# Mutational analysis of a minibinder against a Bacillaceae CBS domain protein

The starting design was a 65-residue, three-helix minibinder directed at a CBS domain-containing protein from Bacillaceae.

Target sequence: MEIKIRDIMTHNVECCEPTASITELAKKMRDSNVGSIPICENGTLQGIVSDRDIVTRCLAENQMDAKASDIMSADIVSGHPDMSAEEAGQLMAEHQIRRLPILENERIAGIVALGDLSIEKDTDEKAGEALSEISKSA

Starting design: SDARRRERAARRARAEAVLDRIEAERERWSPAELFRYLLREFANRPDGDLDILEVFLLWEERQRQ

This is the structural model for those sequences.
Amino acid sequence: MEIKIRDIMTHNVECCEPTASITELAKKMRDSNVGSIPICENGTLQGIVSDRDIVTRCLAENQMDAKASDIMSADIVSGHPDMSAEEAGQLMAEHQIRRLPILENERIAGIVALGDLSIEKDTDEKAGEALSEISKSA
Amino acid sequence: SDARRRERAARRARAEAVLDRIEAERERWSPAELFRYLLREFANRPDGDLDILEVFLLWEERQRQ
């Protein structure tokens, strides 16, 4: 029996709008302890901004007035809810991403982190243990 | 969670120490100069980009005060 992404994805996706400032993006990354934020408009995924995007594009090039839409990656790698956890893990490894937005009918339906997939296996001790311990120690 | 809070506190403390040091070196930094310094400072840390963002946020806060 295959575990489907719809059963393990986070349904309450925290997105920023394309007009979000660099400071707003950085604060959300800090407060949620995530390295990437989906950029959405009217429920439609427009791109992804990573901490590396902020560091390399905005800070290094002195473009502190940039908005999410100016720096986001428009080449979006996404999954769908009927995808298996194994397929999602392979896709994420192939594209070297740690968070995979999940689209349904061209709208953002959820997001899956690598830690969500590692917990399902029970055998990936180092990555899964760190994420599991954060959850359990709360 | 406690682990997440400790991680964030440690990152904040590292950022404060770094910013105190760079401000002691000179009075003014442009964002580009700050970024170049931070890239070298955090080049070998896991999740070093999050540390760089923490220094940036703290630096911005101090500019507003």
């Amino acid at each position: 029996m295959e575990i489907k992404i719809r059963d393990i994805m986070t349904h309450n996706v925290e997105c920023c709008e394309p007009t979000a400032s660099i400071t707003e993006l950085a604060k959300k990354m800090r407060d949620s302890n995530v390295g990437s934020i989906p950029i959405c408009e009217n429920g439609t995924l427009q791109g992804i901004v990573s901490d590396r995007d902020i560091v390399t594009r905005c800070l290094a090039e002195n473009q502190m007035d940039a908005k999410a839409s100016d720096i986001m990656s428009a080449d979006i790698v996404s999954g769908h809810p009927d995808m298996s956890a194994e397929e999602a893990g392979q896709l994420m490894a192939e594209h070297q991403i740690r968070r995979l937005p999940i689209l349904e009918n061209e709208r953002i339906a959820g997001i899956v982190a690598l830690g969500d997939l590692s917990i399902e296996k029970d055998t990936d001790e180092k990555a899964g243990e760190a994420l599991s311990e954060i959850s359990k120690s709360a | 969670s406690d682990a997440r809070r400790r991680e964030r506190a440690a990152r904040r403390a590292r950022a404060e120490a770094v910013l105190d040091r760079i401000e002691a070196e000179r009075e003014r930094w442009s964002p580009a100069e700050l970024f170049r310094y931070l890239l070298r400072e955090f080049a070998n840390r896991p999740d070093g980009d999050l540390d760089i963002l923490e220094v940036f946020l703290l630096w911005e806060e101090r500019q507003r005060q």

The binder leaned mainly on helix 3, where Asp49, Leu50, Ile52, Leu53, Glu54 and Leu57 lay against a helical surface formed by target Ala26, Lys27, Arg30, Asp51, Arg52, Ile54 and Val55. Binder Pro31, Phe35 and Phe56 covered the neighboring patch of target Val55, Leu59 and Met64, while helix 1 reached the target's Asn33 loop. All structures and effects on binding were computed with a model, not measured.

## 1. D2H and E60N

The variant carrying D2H and E60N ranked worse than the starting design and could not be placed reliably on the target. Binder Asp2, in helix 1, had made no lasting contact, whereas Glu60 in helix 3 had hydrogen-bonded to target Thr23. The shorter asparagine may have suited that site poorly, but the two effects were not separable.

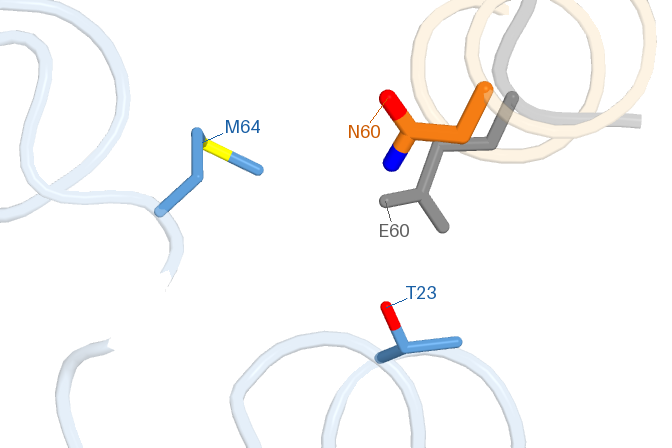
E60N near target Thr23 and Met64, with the old side chain in gray, the new one in orange and target residues in blue. Each close-up shows one of several predicted models, with close polar atoms joined by dashes; the text follows the consensus of the predictions, so the two can differ.

## 2. R4Q and R11L

With R4Q and R11L, the design was expected to be a weaker binder. Both helix 1 arginines had only grazed target Asn33, and such light contacts did not explain why the variant's position became uncertain.

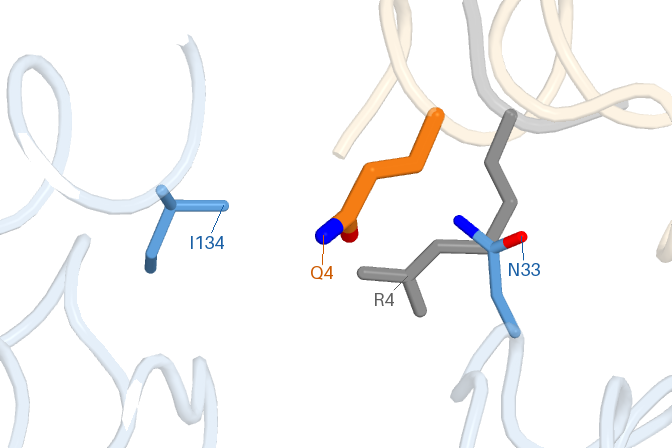
R4Q with target Asn33 and Ile134.

## 3. R8Q and D47Q

Combining R8Q with D47Q gave a variant that ranked better, and it became the working design. Binder Arg8 had merely brushed target Arg30 and Asp31, but Gln8 hydrogen-bonded to their backbone and rested against Asn33. A neutral amide plausibly suited this site, offering hydrogen bonds without placing a positive charge beside target Arg30. The improvement came even though loop residue 47 gave up its salt bridge to target Arg98 and binder Phe35 lost contact with target Val55.

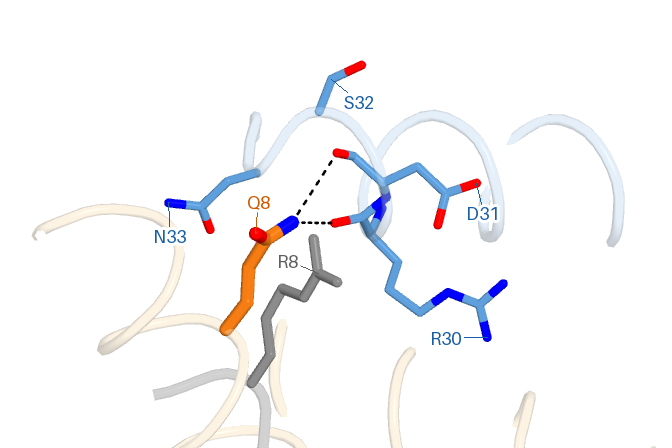
R8Q beside target Arg30, Asp31, Ser32 and Asn33.

## 4. I52A and L57F

The I52A and L57F variant ranked far worse than the working design, and its binding mode was unresolved. In helix 3, Ile52 had covered target Val55, and Leu57 had nestled among target Ala26, Lys27 and Arg30. Alanine may have left a gap at one site, or phenylalanine may have crowded the other.

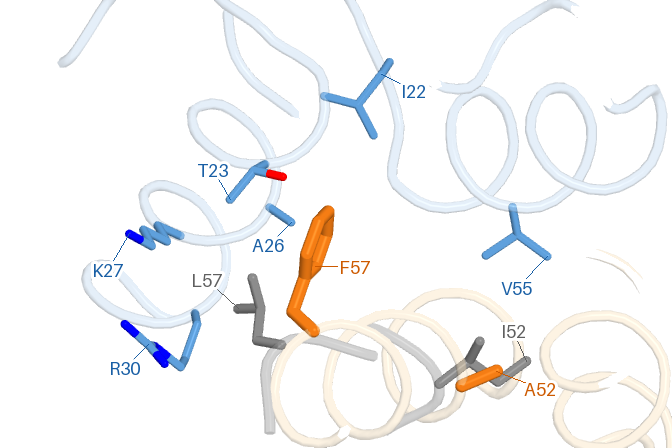
L57F and I52A, laid onto the earlier design's pose, with target Ala26, Lys27, Arg30 and Val55.

## 5. E7W and L57Q

Introducing E7W and L57Q produced what was expected to be a much weaker binder, with no dependable placement. Binder Glu7 had hydrogen-bonded to target Asn33, a role that bulky tryptophan was unlikely to reproduce. Glutamine at position 57 put a polar group where leucine had met target Ala26 and the aliphatic stems of Lys27 and Arg30, which may also have been costly.

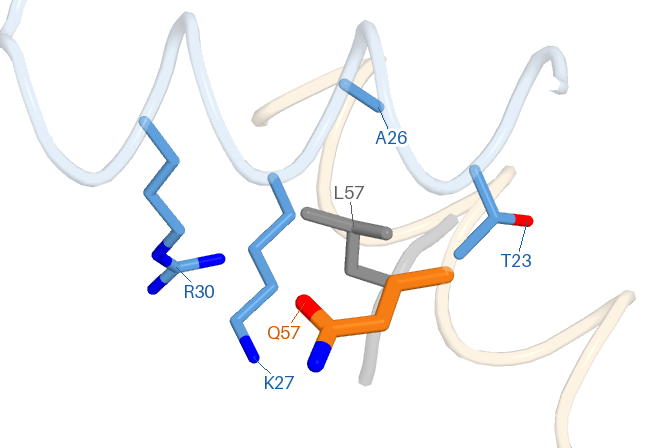
L57Q with target Thr23, Ala26, Lys27 and Arg30.

## 6. R11V and R36W

R11V together with R36W ranked far worse. In the working design, binder Arg11 hydrogen-bonded to target Asn33, which a valine side chain cannot do. Arg36 in helix 2 had no persistent partner on the target, and without a trustworthy model of the complex, the tryptophan's effect remained unclear.

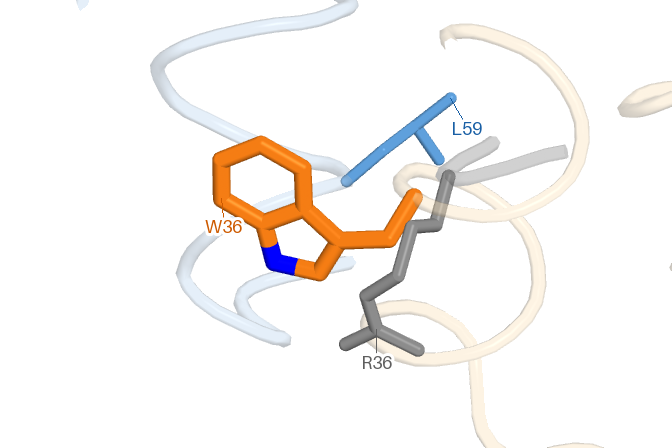
R36W near target Leu59.

## 7. E7R and L50D

A much weaker binder was expected from E7R and L50D, and no reliable complex emerged. The first mutation reversed the charge of a residue bonded to target Asn33. The second replaced a helix 3 leucine lying against target Val34 and Asp51 with a carboxylate, probably sacrificing nonpolar contact and inviting repulsion from Asp51.

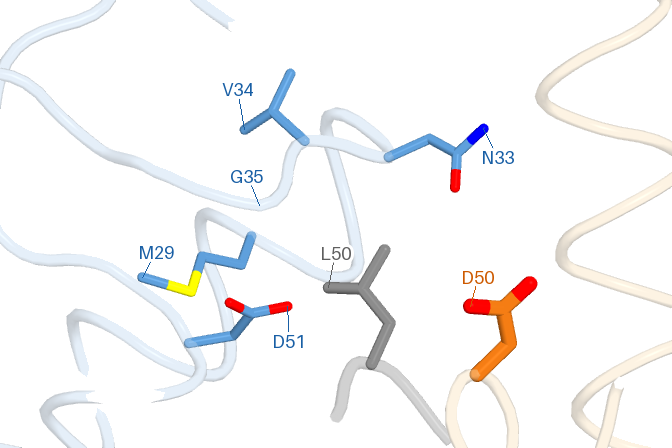
L50D, laid onto the earlier design's pose, with target Met29, Val34, Gly35 and Asp51.

## 8. D49Q and F56H

The variant with D49Q and F56H ranked worse. Binder Gln49 still lay against target Asp51, Arg52 and Val55, shedding both the aspartate's like-charge approach to Asp51 and its salt bridge with Arg52. His56 retained the phenylalanine's contact with target Met64 and added Leu59. In helix 2, Phe35 gained target Val55 and Ala60, while Leu39 lost Val55. The contacts gave no clear explanation, although a polar imidazole may have suited this hydrophobic patch less well.

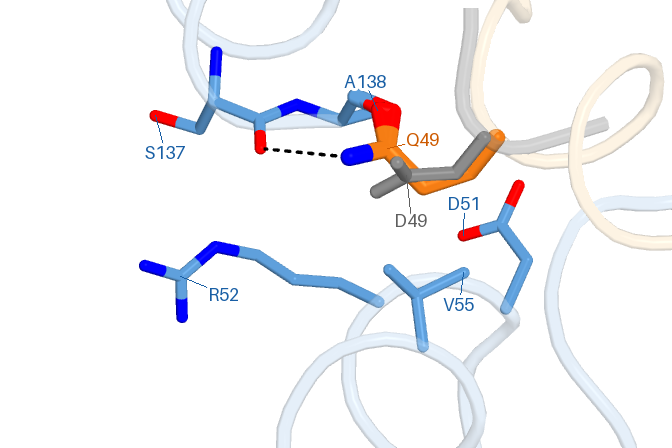
D49Q with target Asp51, Arg52 and Val55.

## 9. F56Q and L57E

When F56Q was paired with L57E, the design ranked far worse and its placement became doubtful. These adjacent helix 3 residues had covered target Met64 and the Ala26, Lys27 and Arg30 site, respectively. Any attraction between glutamate and the basic target residues apparently failed to offset the loss of hydrophobic surface.

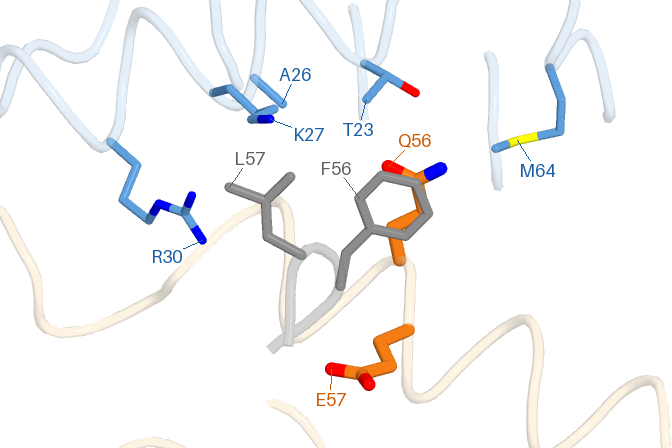
F56Q and L57E with target Ala26, Lys27, Arg30 and Met64.

## 10. E54M and E60L

E54M and E60L yielded a variant expected to bind much more weakly, with no well-defined position on the target. Binder Glu54 had rested on target Arg30, and Glu60 had hydrogen-bonded to target Thr23. Removing an acid beside the arginine may have been unfavorable, but this pair alone could not locate the cause.

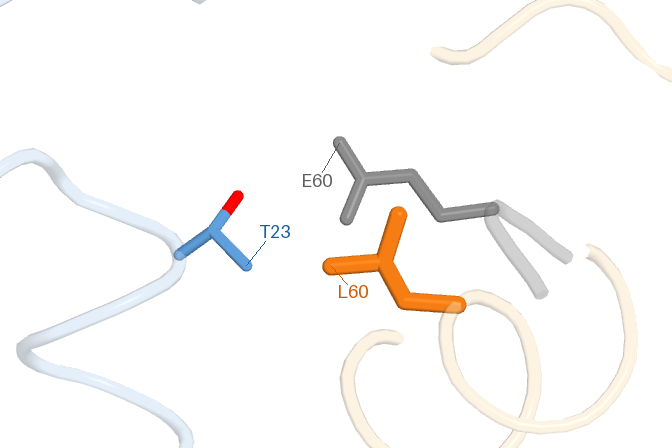
E60L beside target Thr23.

## 11. E7N and A32W

The combination of E7N and A32W ranked far worse, and the complex could not be modelled with confidence. Asparagine may have been too short to keep binder Glu7's hydrogen bond to target Asn33. Ala32 in helix 2 had lightly touched target Leu59, and there may have been no room for an indole ring.

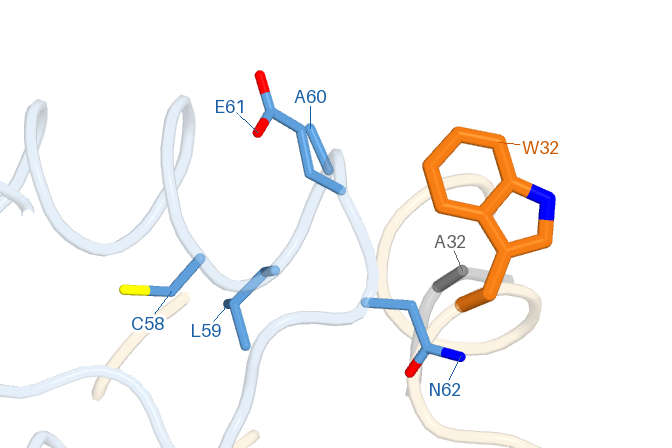
A32W with target Leu59, Ala60, Glu61 and Asn62.

## 12. E7S and L39Y

With E7S and L39Y in place, the variant was expected to be a weaker binder. Ser7 only skimmed target Asn33, where glutamate had formed a hydrogen bond, and binder Gln8 no longer rested on that residue. Tyr39 kept the leucine's contact with target Val55 and extended to Leu59. A looser hold on the Asn33 loop may have outweighed this addition.

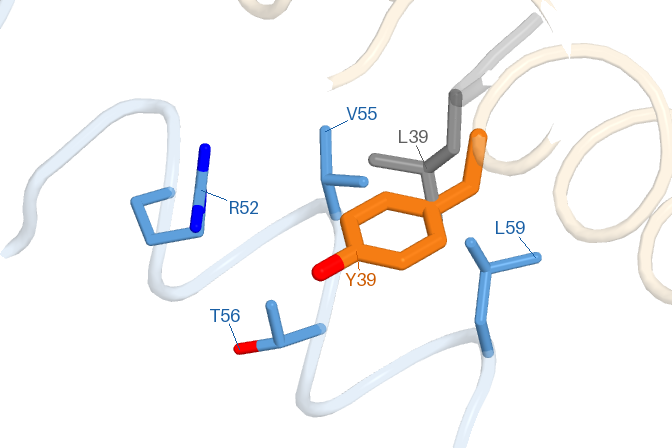
L39Y with target Arg52, Val55, Thr56 and Leu59.

## 13. F35Y and D49F

The F35Y and D49F variant ranked better and was adopted as the working design. Binder Phe49 lay across target Asp51, Arg52 and Val55, giving up the salt bridge but also removing the like-charge pairing with Asp51. Since glutamine had removed that charge too in variant 8, which ranked worse, the ring's broad nonpolar face may have mattered, although neither mutation was tested alone. Tyr35 met target Val55 and Ala60, whereas Phe35 had met Leu59, and binder Leu39 lost contact with Val55.

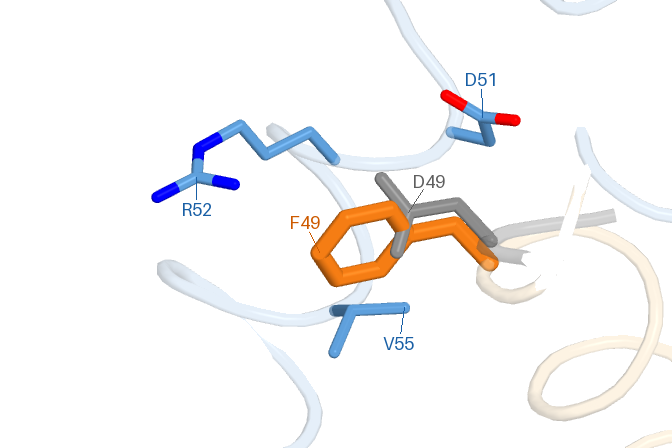
D49F with target Asp51, Arg52 and Val55.

## 14. L38A and E60L

L38A combined with E60L was expected to be a much stronger binder, and both mutations were carried forward. Binder position 38 had no consistent target contact before or after, and Leu60 only brushed target Thr23 in place of the former hydrogen bond. The gains lay at the start of helix 2, where Pro31 settled against target Leu59 and Met64, and Ala32 formed a backbone-to-backbone hydrogen bond with Leu59. The smaller Ala38 may have let this helix reseat itself. The result also showed that the Thr23 bond was dispensable here, casting suspicion on E54M in variant 10, albeit in a different background.

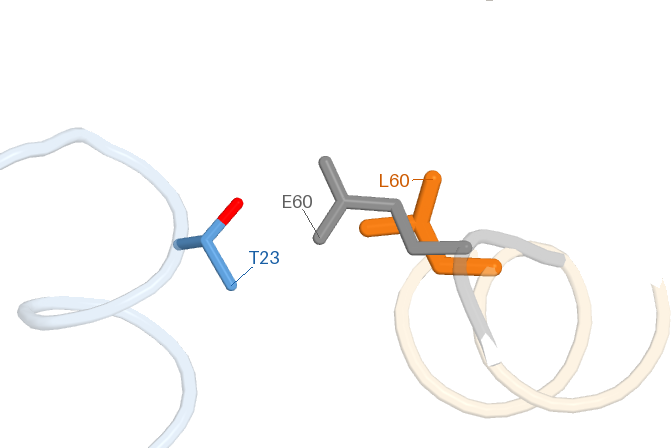
E60L beside target Thr23.

## 15. Q8N and I52T

Q8N with I52T ranked far worse than the working design. Binder Asn8, one methylene shorter than glutamine, lost the hydrogen bonds to the backbone of target Arg30 and Asp31 and made only glancing contact with Arg30 and Asn33. Thr52 still met target Val55, but with a smaller, more polar side chain. Either change could have been responsible. Binder Leu50 gained contact with target Met29 and binder Arg64 was no longer close to target Lys27, evidently without compensating.

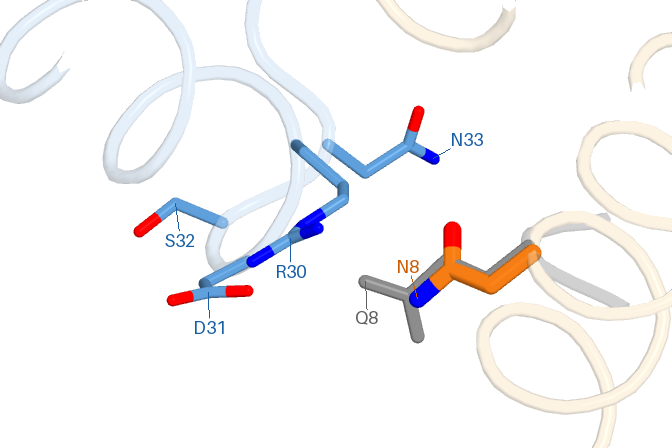
Q8N beside target Arg30, Asp31, Ser32 and Asn33.

## 16. R4T and R64A

The variant bearing R4T and R64A ranked better and replaced the working design. Binder Thr4 rested on target Asn33, as Arg4 had by this stage. Near the end of helix 3, Arg64 had sat close to target Lys27, whereas alanine made no regular contact. Relief of that repulsion was a plausible, though not isolated, source of the gain.

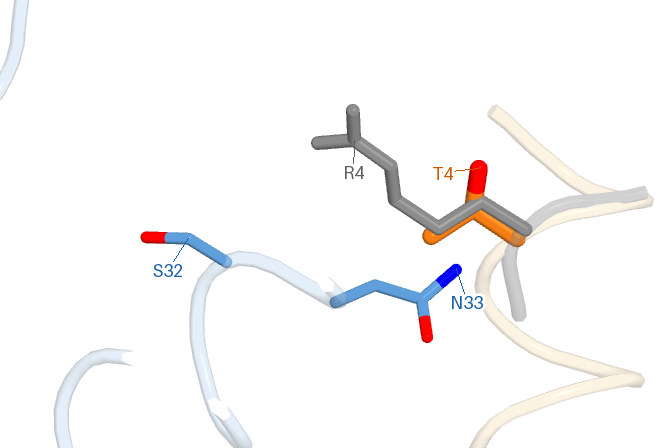
R4T with target Ser32 and Asn33.

## The resulting design and the target's preferences

Variant 16 was the best design overall, carrying R4T, R8Q, F35Y, L38A, D47Q, D49F, E60L and R64A. It ranked far better than the starting design, and its interface was predicted with confidence.

Final design: SDATRREQAARRARAEAVLDRIEAERERWSPAELYRYALREFANRPQGFLDILEVFLLWLERQAQ

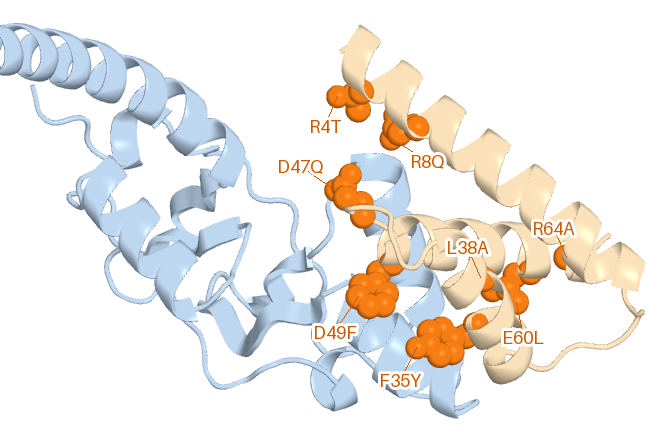
The whole final complex, with the target in pale blue, the binder in pale orange and side chains that differ from the start as orange spheres.

Because mutations came in pairs, preferences at single positions remained inferences. The predictions favored a hydrophobic face on binder helix 3: an aromatic ring at 49 over target Asp51, Arg52 and Val55, aliphatic residues at 50, 52, 53 and 57, and phenylalanine at 56 against target Leu59 and Met64. Binder Glu54 and Glu61 complemented target Arg30, the latter through a salt bridge. On helix 2, they favored Pro31, a small residue at 32 and Tyr35 around target Leu59 and Ala60, with alanine at 38 away from the interface. On helix 1, they favored long polar side chains, with Glu7 and Arg11 bonding to target Asn33 and Gln8 reaching the backbone of target Arg30 and Asp31.

The features to avoid, according to the predictions, were polar or smaller replacements on the hydrophobic face, added bulk at binder positions 32 and 57, shorter side chains at 7 and 8, and probably positive charge at 64, beside target Lys27.